# Mutating a nanobody against HPr

The target is the bacterial phosphocarrier protein HPr.

Target sequence: MAERELTISNKLGLHARASAKLVQLASRYKAAVFISARGREVNAKSIMGLMLLAAPKGTPIKLRTDGEDADAALAAAVDLFERKFDEGE

Starting nanobody, numbered sequentially along the chain: QVQLVESGGGLVQPGGSLRLSCAASGSISSIFVMGWYRQAPGEQRESVASMYSPGFALYADSVKGRFTISRDNAKNTVALQMNSLKPEDTAVYYCHAKSYVGGVRREYWGQGTQVTVSS

Backbone model:
């Protein structure tokens, strides 16, 4: 199990396009991938789960991964957030 | 340590194509993403395309549909096929890789290759 705390930094936060990118990335890994925000934890491989969070820029989050490739999955998910989902802002 | 060696840059007319290649060597087993950044004069370095190790590709909006990143697992290389090139694509293109070991993220950069799109 691996986890990392960070703050959402892209302008639109976990809107539909960003959430889709996270789902697509997370789904490539065997590990379970979870994201927590504002007292709720959801499956990062579920577009419906991510859209329920709808976490805006500035929201503190925790990413948690568990499974065979948990470290790689965590590194990739953190990277996607840190690069602001390649949205430029 | 990881070494990245780029090739394929050059001068091309608008509408033309180029293929960039980047070979990774050294401690490559911990690399989780490889890709391409570019920097034009007076601009910030920006992501162009990235390939995460399980095969997920991410593109900048300005290059979607024109550029394709691909990976040759046997040779530990990534390539960037650049089609329908525009003068706005003129930049130094850098191969980039990230690794993650024991909670430590490291970034590696190639030397850069110039791509010039001009009539």
């Amino acid at each position: 199990m691996a986890e990392r705390e960070l703050t959402i930094s892209n302008k639109l936060g976990l809107h539909a396009r960003a959430s889709a990118k996270l789902v697509q990335l997370a789904s490539r890994y065997k590990a379970a991938v979870f994201i927590s925000a504002r007292g709720r934890e959801v499956n990062a491989k579920s577009i419906m789960g991510l859209m329920l969070l709808a976490a805006p820029k500035g929201t503190p989050i925790k990413l948690r991964t568990d499974g065979e490739d948990a470290d790689a999955a965590l590194a990739a998910a953190v990277d996607l957030f840190e690069r602001k989902f390649d949205e430029g802002e | 340590q990881v070494q990245l060696v780029e090739s394929g840059g050059g001068l091309v007319q608008p509408g033309g194509s180029l293929r960039l290649s980047c070979a990774a060597s050294g401690s490559i087993s911990s690399i989780f993403v490889m890709g391409w950044y570019r920097q034009a004069p007076g601009e910030q370095r920006e992501s162009v395309a990235s390939m995460y190790s399980p095969g997920f590709a991410l593109y900048a909006d300005s290059v979607k549909g024109r550029f394709t990143i691909s990976r040759d697992n046997a040779k530990n290389t990534v390539a960037l096929q650049m089609n329908s090139l525009k003068p706005e694509d003129t930049a130094v293109y850098y191969c980039h890789a990230k690794s993650y070991v024991g909670g430590v993220r490291r970034e590696y950069w190639g030397q850069g290759t110039q791509v010039t799109v001009s009539s």

All structures and binding effects here come from prediction, not from laboratory measurement.

## P54V

Model output for P54V: improved predicted binding. In CDR2, P54 rests against the target's R28 and Y29. Valine keeps both contacts and adds a backbone hydrogen bond to R28, plausibly because it has the amide hydrogen that proline lacks. Although the binder's Y52 loses a hydrogen bond to HPr's R83, this variant becomes the running best.

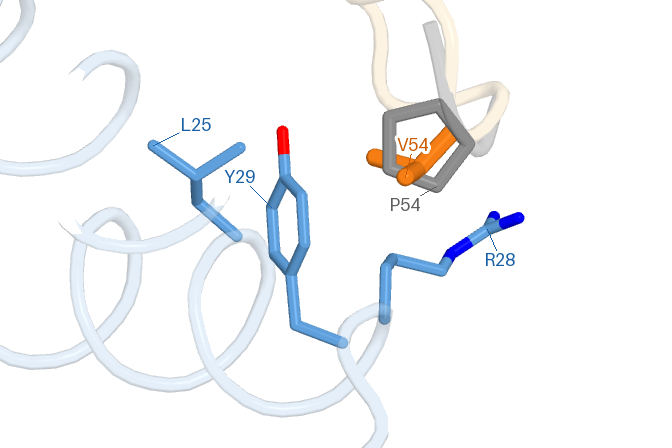
P54V beside L25, R28 and Y29, with the old side chain gray, the new one orange and target residues blue. Dashes in these pictures mark polar contacts in a single prediction; the discussion ignores those that don't recur across predictions.

## S53D and L58N

This CDR2 variant behaves as a badly compromised binder in the prediction. D53 gains a hydrogen bond to the target's Y29, where serine had no lasting contact. L58 lay against HPr's K21, R83 and D86, whereas N58 hydrogen-bonds to K21, D86 and the F85 backbone but leaves R83. The binder's S47 and S50 also lose their bonds to R83, which may outweigh the gains. The pair is dropped.

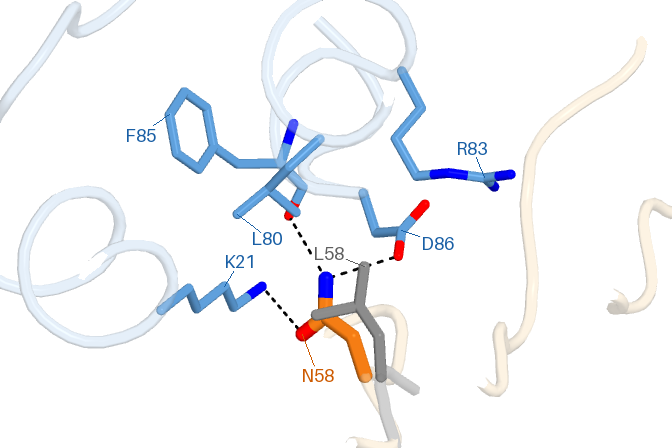
L58N with target residues K21, R83, F85 and D86.

## Y52H, G55D and L58P

Here's what these three CDR2 mutations do: they sharply lower predicted affinity, leaving no reliable bound arrangement. Previously, Y52 touched the target's L25, A76 and D79, G55 grazed R28, and L58 covered K21, R83 and D86. A smaller ring, a new charge and a backbone-restricting proline could each hurt, and this variant cannot separate them.

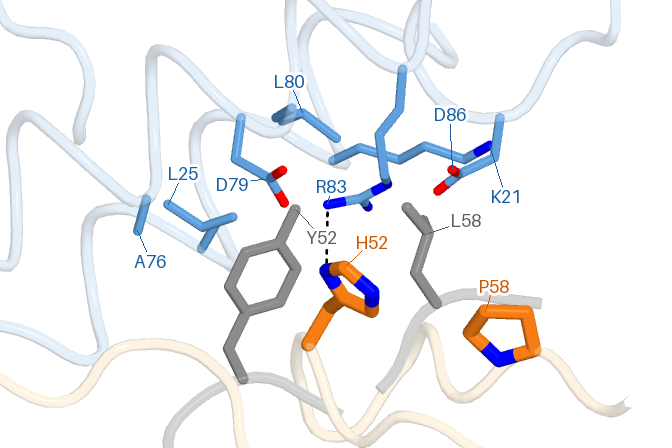
Y52H and L58P near the target's K21, L25, D79 and R83.

## L58N

On its own, L58N gives severely impaired binding in the model. Asparagine again bonds to the target's K21, D86 and F85 backbone while giving up leucine's contact with R83. The binder's Y52 regains a hydrogen bond to R83, but S50 loses one. In this background, extra polar contacts apparently cannot replace nonpolar cover over the arginine.

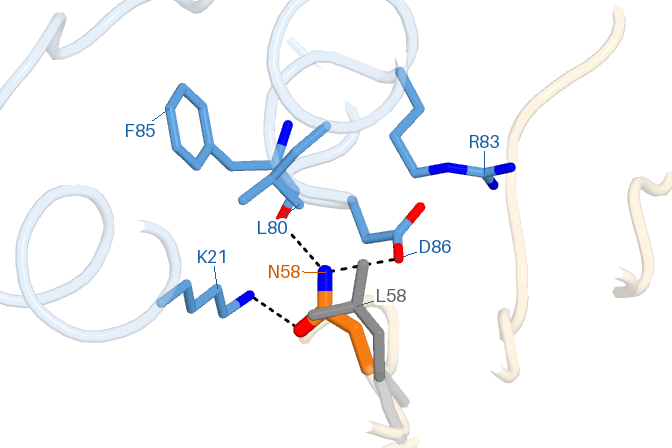
L58N among HPr's K21, L80, R83, F85 and D86.

## Y52H and Y100L

This variant is predicted to be a much weaker binder. H52 still reaches the target's L25 and A76 but loses tyrosine's contact and hydrogen bond with D79. In CDR3, L100 touches HPr's D71 and A75 just as Y100 did. That points toward position 52, though neither mutation is isolated. The running best still carries only P54V.

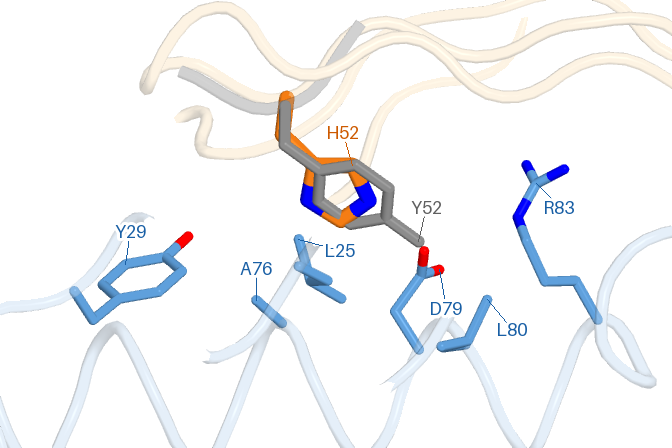
Y52H facing the target's L25, A76 and D79.

## F32Y

F32Y lowers predicted affinity. In CDR1, either ring sits against the target's A75, A76 and D79, so the contacts do not explain the drop. One possibility is that the added hydroxyl is costly to bury beside two alanines without a partner.

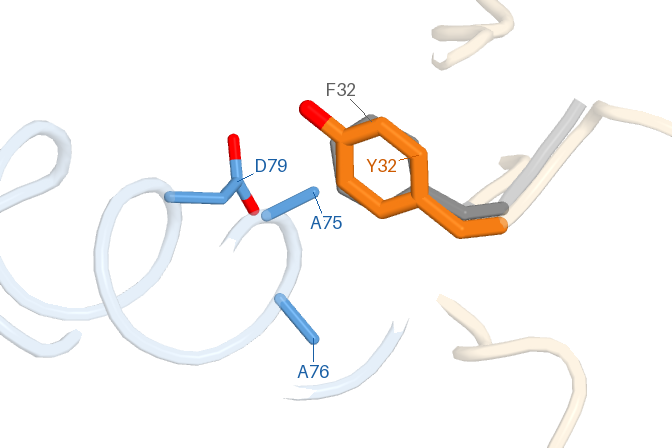
F32Y against HPr's A75, A76 and D79.

## Y52I

Model output for Y52I: heavily impaired binding. Isoleucine keeps only the target's L25, losing A76 and D79, and the binder's L58 slips off HPr's K21 and D86. Being hydrophobic seems insufficient here, since tyrosine also supplies reach and a hydrogen-bonding tip.

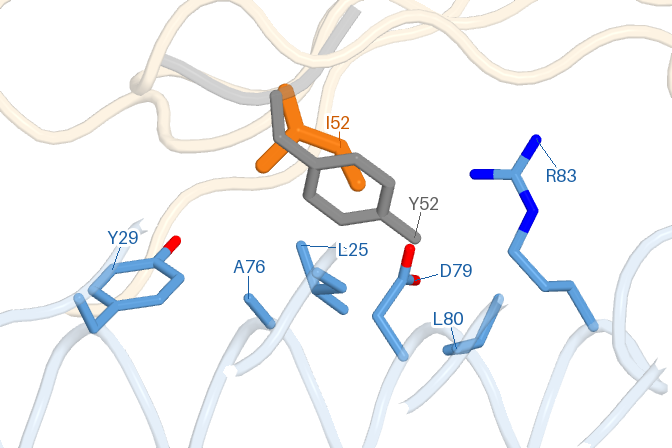
Y52I with target residues L25, A76 and D79.

## F32N and Y52W

The model treats this variant as a far poorer binder. W52 adds the target's L80 and R83 to tyrosine's contacts, and swaps the D79 hydrogen bond for one to the A76 backbone. N32 only brushes HPr's A72, A75 and D79, where phenylalanine sat firmly against the helix. Either the lost ring or the bulkier one could be responsible, so both mutations are left behind.

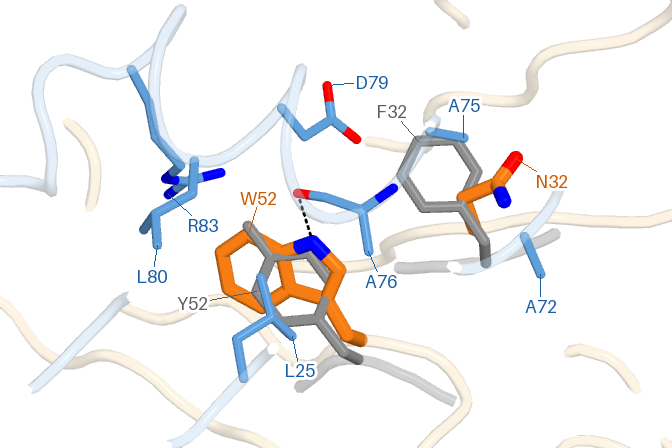
Y52W and F32N near the target's L25, A75, A76, D79 and R83.

## S50Y, S53D and L58N

Together, these CDR2 mutations raise predicted affinity. S50 offered a hydrogen bond to the target's R83, whereas Y50 lies against R83 and D86 and bonds to D86. D53 bonds to HPr's Y29, and N58 to K21 and D86. The binder's framework Y37 also gains a bond to R83, and Y52 one to the L80 backbone.

S53D with L58N fared badly on the same background, so S50Y makes the difference. Its ring probably restores the cover over R83 that leaves with leucine. All three join the running best.

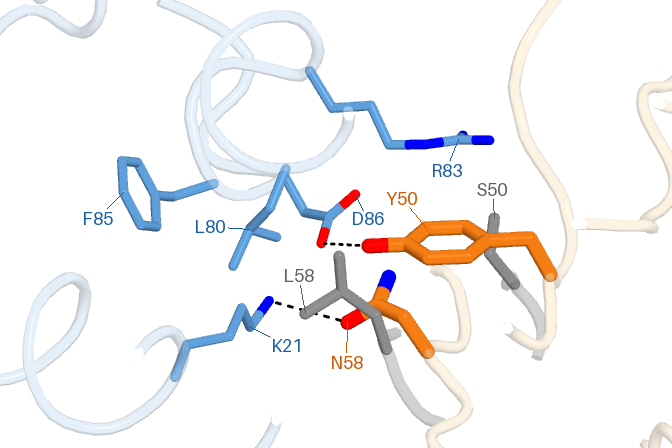
L58N and S50Y beside HPr's K21, R83 and D86.

## Y52W, N58Y and R105G

The model reports a large loss of binding for this trio. W52 touches the target's L25, A76 and R83 but lacks tyrosine's bonds to D79 and the L80 backbone. Y58 stays against HPr's D86 without asparagine's hydrogen bonds, and G105 in CDR3 gives up arginine's salt bridge to E82. With polar links lost at all three positions, no single mutation can be blamed.

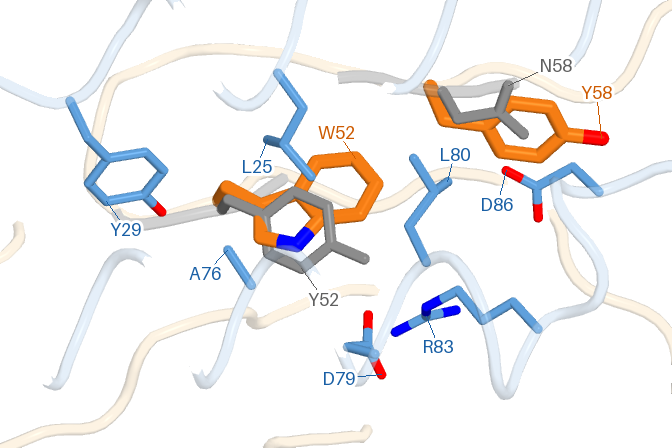
Y52W and N58Y with the target's L25, D79, R83 and D86.

## H96Q and R105F

This CDR3 variant behaves as an improved binder in the prediction. Position 96 only skims the target's R83, before and after. F105 trades the E82 salt bridge for contact with HPr's R4, A75 and V78. Burying that largely nonpolar patch may be worth more than an exposed ion pair, although R105F is never tried alone. Both mutations are carried forward.

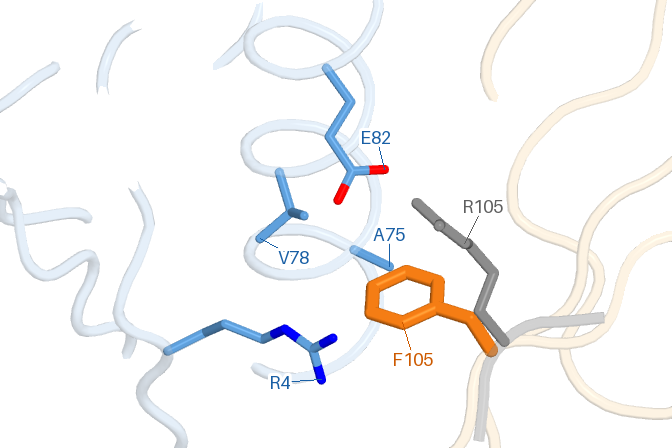
R105F near target residues R4, A75, V78 and E82.

## Y50E and D53E

These two mutations cut predicted affinity steeply. E50 forms a salt bridge with the target's R83, but puts a negative charge near D86, to which tyrosine was hydrogen-bonded. The longer E53 loses aspartate's bond to HPr's Y29. Repulsion and lost bonds may both contribute, and the new salt bridge does not rescue the variant.

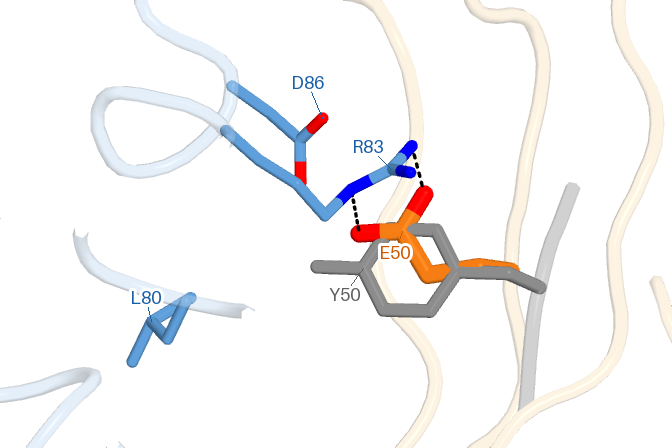
Y50E beside HPr's L80, R83 and D86.

## Y52D

Model output for Y52D: drastically impaired binding, with no dependable placement on HPr. The ring against the target's L25 and A76 is gone, along with the hydroxyl available to D79 and the L80 backbone. A short acid would suit this partly nonpolar site poorly, especially next to the acidic D79.

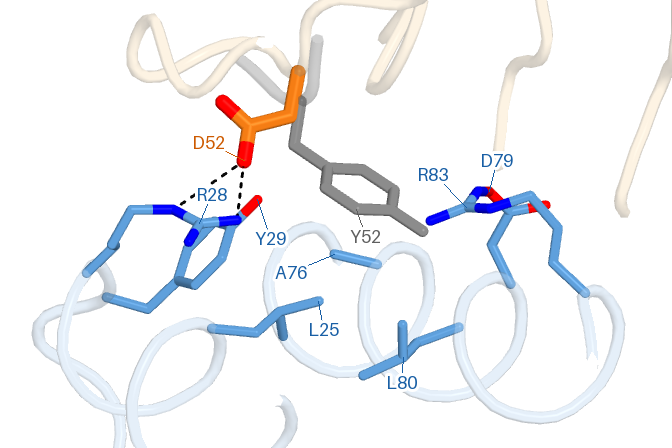
Y52D among the target's L25, A76, D79 and L80.

## F56L

Variant F56L is predicted to bind about as well as the running best. In CDR2, leucine keeps the target's Q24 and L25 but loses K21, as does the hydrogen bond from the binder's N58. A moderately sized hydrophobic group appears sufficient here. With no clear gain, F56 stays.

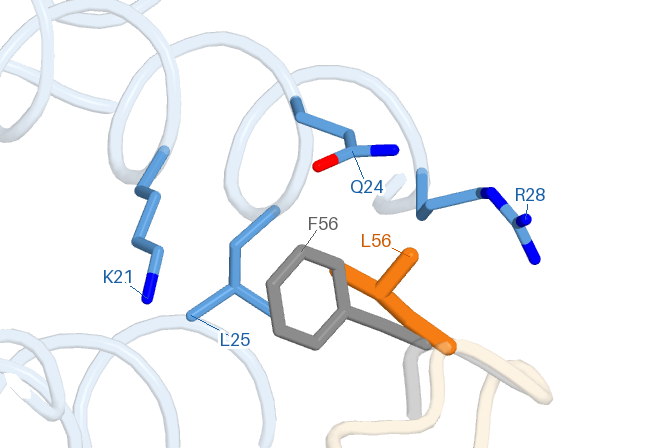
F56L with HPr's K21, Q24 and L25.

## Y50S

Putting serine back at position 50 greatly lowers predicted affinity. It makes only glancing contact with the target's R83 and D86, and the binder's Y52 loses its bond to the L80 backbone. New hydrogen bonds from framework S47 to R83 and D86 do not compensate. This supports the idea that the ring matters when position 58 is asparagine.

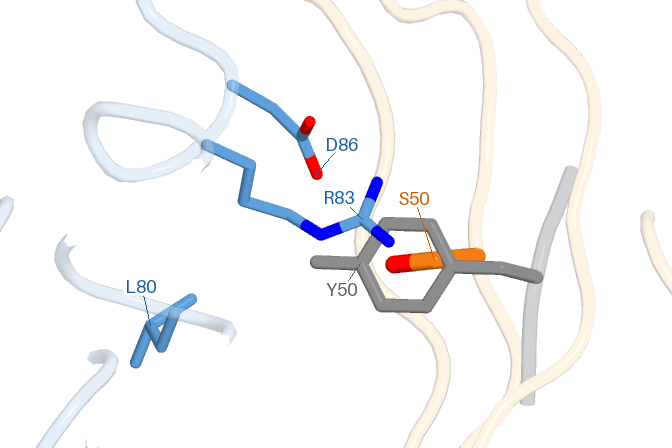
Y50S near the target's L80, R83 and D86.

## V33L

The model shows essentially unaltered binding for V33L. Both side chains at this CDR1 position sit at the fringe of the target's D79 and R83. The binder's Y37 loses its hydrogen bond to R83 at little apparent cost. V33 is retained.

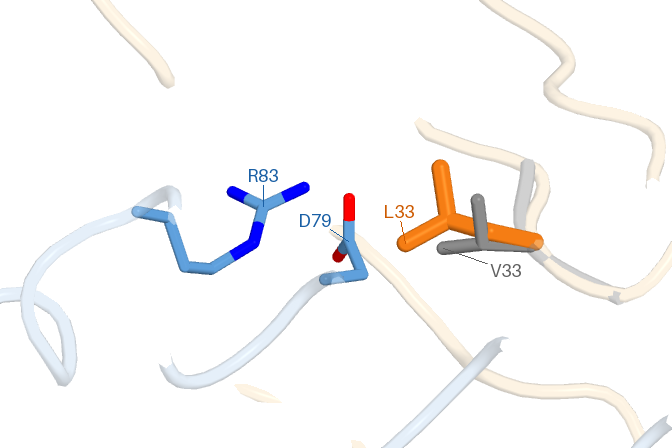
V33L beside HPr's D79 and R83.

## Y100I

Variant Y100I comes out as a weaker binder in the prediction. In the running best, Y100 spans the target's D71, L74 and A75, while isoleucine reaches only A75. The shorter, branched side chain likely covers too little of this helix, so tyrosine stays.

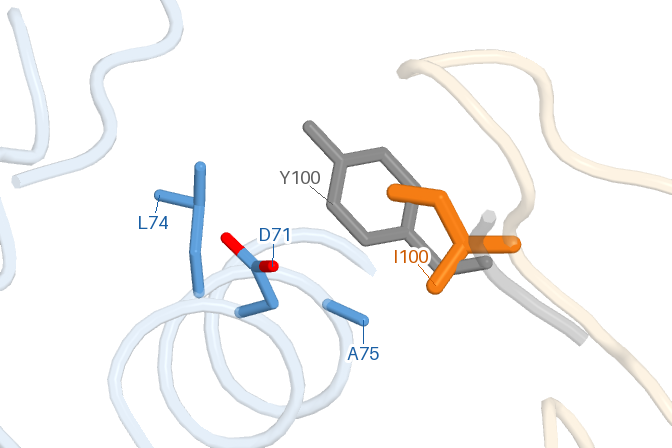
Y100I with target residues D71, L74 and A75.

## D53K, G55I and G103R

These three mutations reduce predicted affinity. K53 loses aspartate's hydrogen bond to the target's Y29. I55 gains a backbone bond to R28, which glycine only grazed, but the binder's V54 loses its own. In CDR3, R103 remains marginal, brushing HPr's E3 as well as R4. A disturbed CDR2 is a plausible cause, though the mutations are not separated, and none is kept.

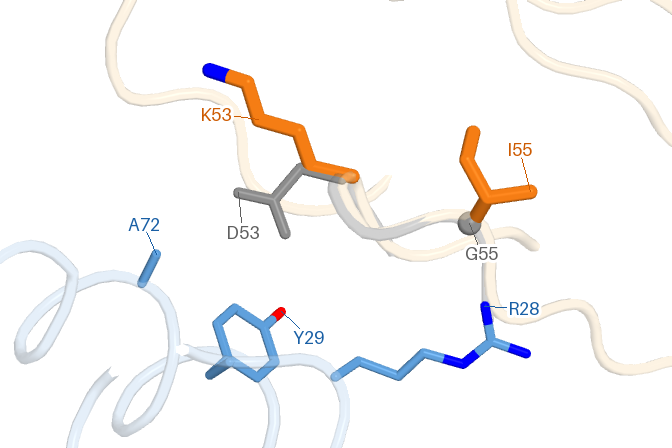
D53K and G55I near the target's R28, Y29 and A72.

## The resulting design

The overall best carries S50Y, S53D, P54V, L58N, H96Q and R105F. It is predicted to bind far better than the starting nanobody, with a confidently modelled interface.

Final sequence: QVQLVESGGGLVQPGGSLRLSCAASGSISSIFVMGWYRQAPGEQRESVAYMYDVGFANYADSVKGRFTISRDNAKNTVALQMNSLKPEDTAVYYCQAKSYVGGVFREYWGQGTQVTVSS

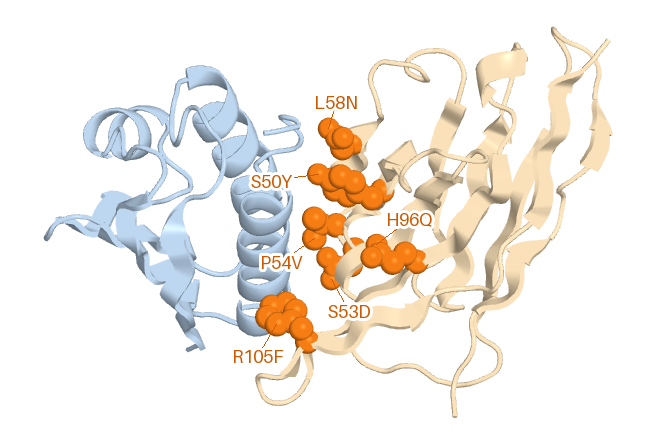
The final complex, with HPr pale blue, the nanobody pale orange and side chains that differ from the start as orange spheres.

## What HPr wants from a binder

The predictions favor aromatic side chains laid over HPr's helices, supported by hydrogen bonds. In CDR2, they favor tyrosine at 52, spanning the target's L25, A76 and D79, and every variant replacing it fares much worse. They also favor tyrosine at 50 over the target's R83 and D86. The binder's N58 appears only in a successful variant alongside that ring, together with D53, which bonds to HPr's Y29. Valine is preferred to proline at 54, where its backbone can bond to the target's R28.

Around HPr's A75, the predictions favor phenylalanine at binder position 32, tyrosine at 100 and probably phenylalanine at 105. Leucine is tolerated at 33 and 56.

They argue against a hydroxyl on the ring at 32, isoleucine at 100, small or acidic residues at 50 and 52, and trading away nonpolar cover of the target's R83 for extra hydrogen bonds.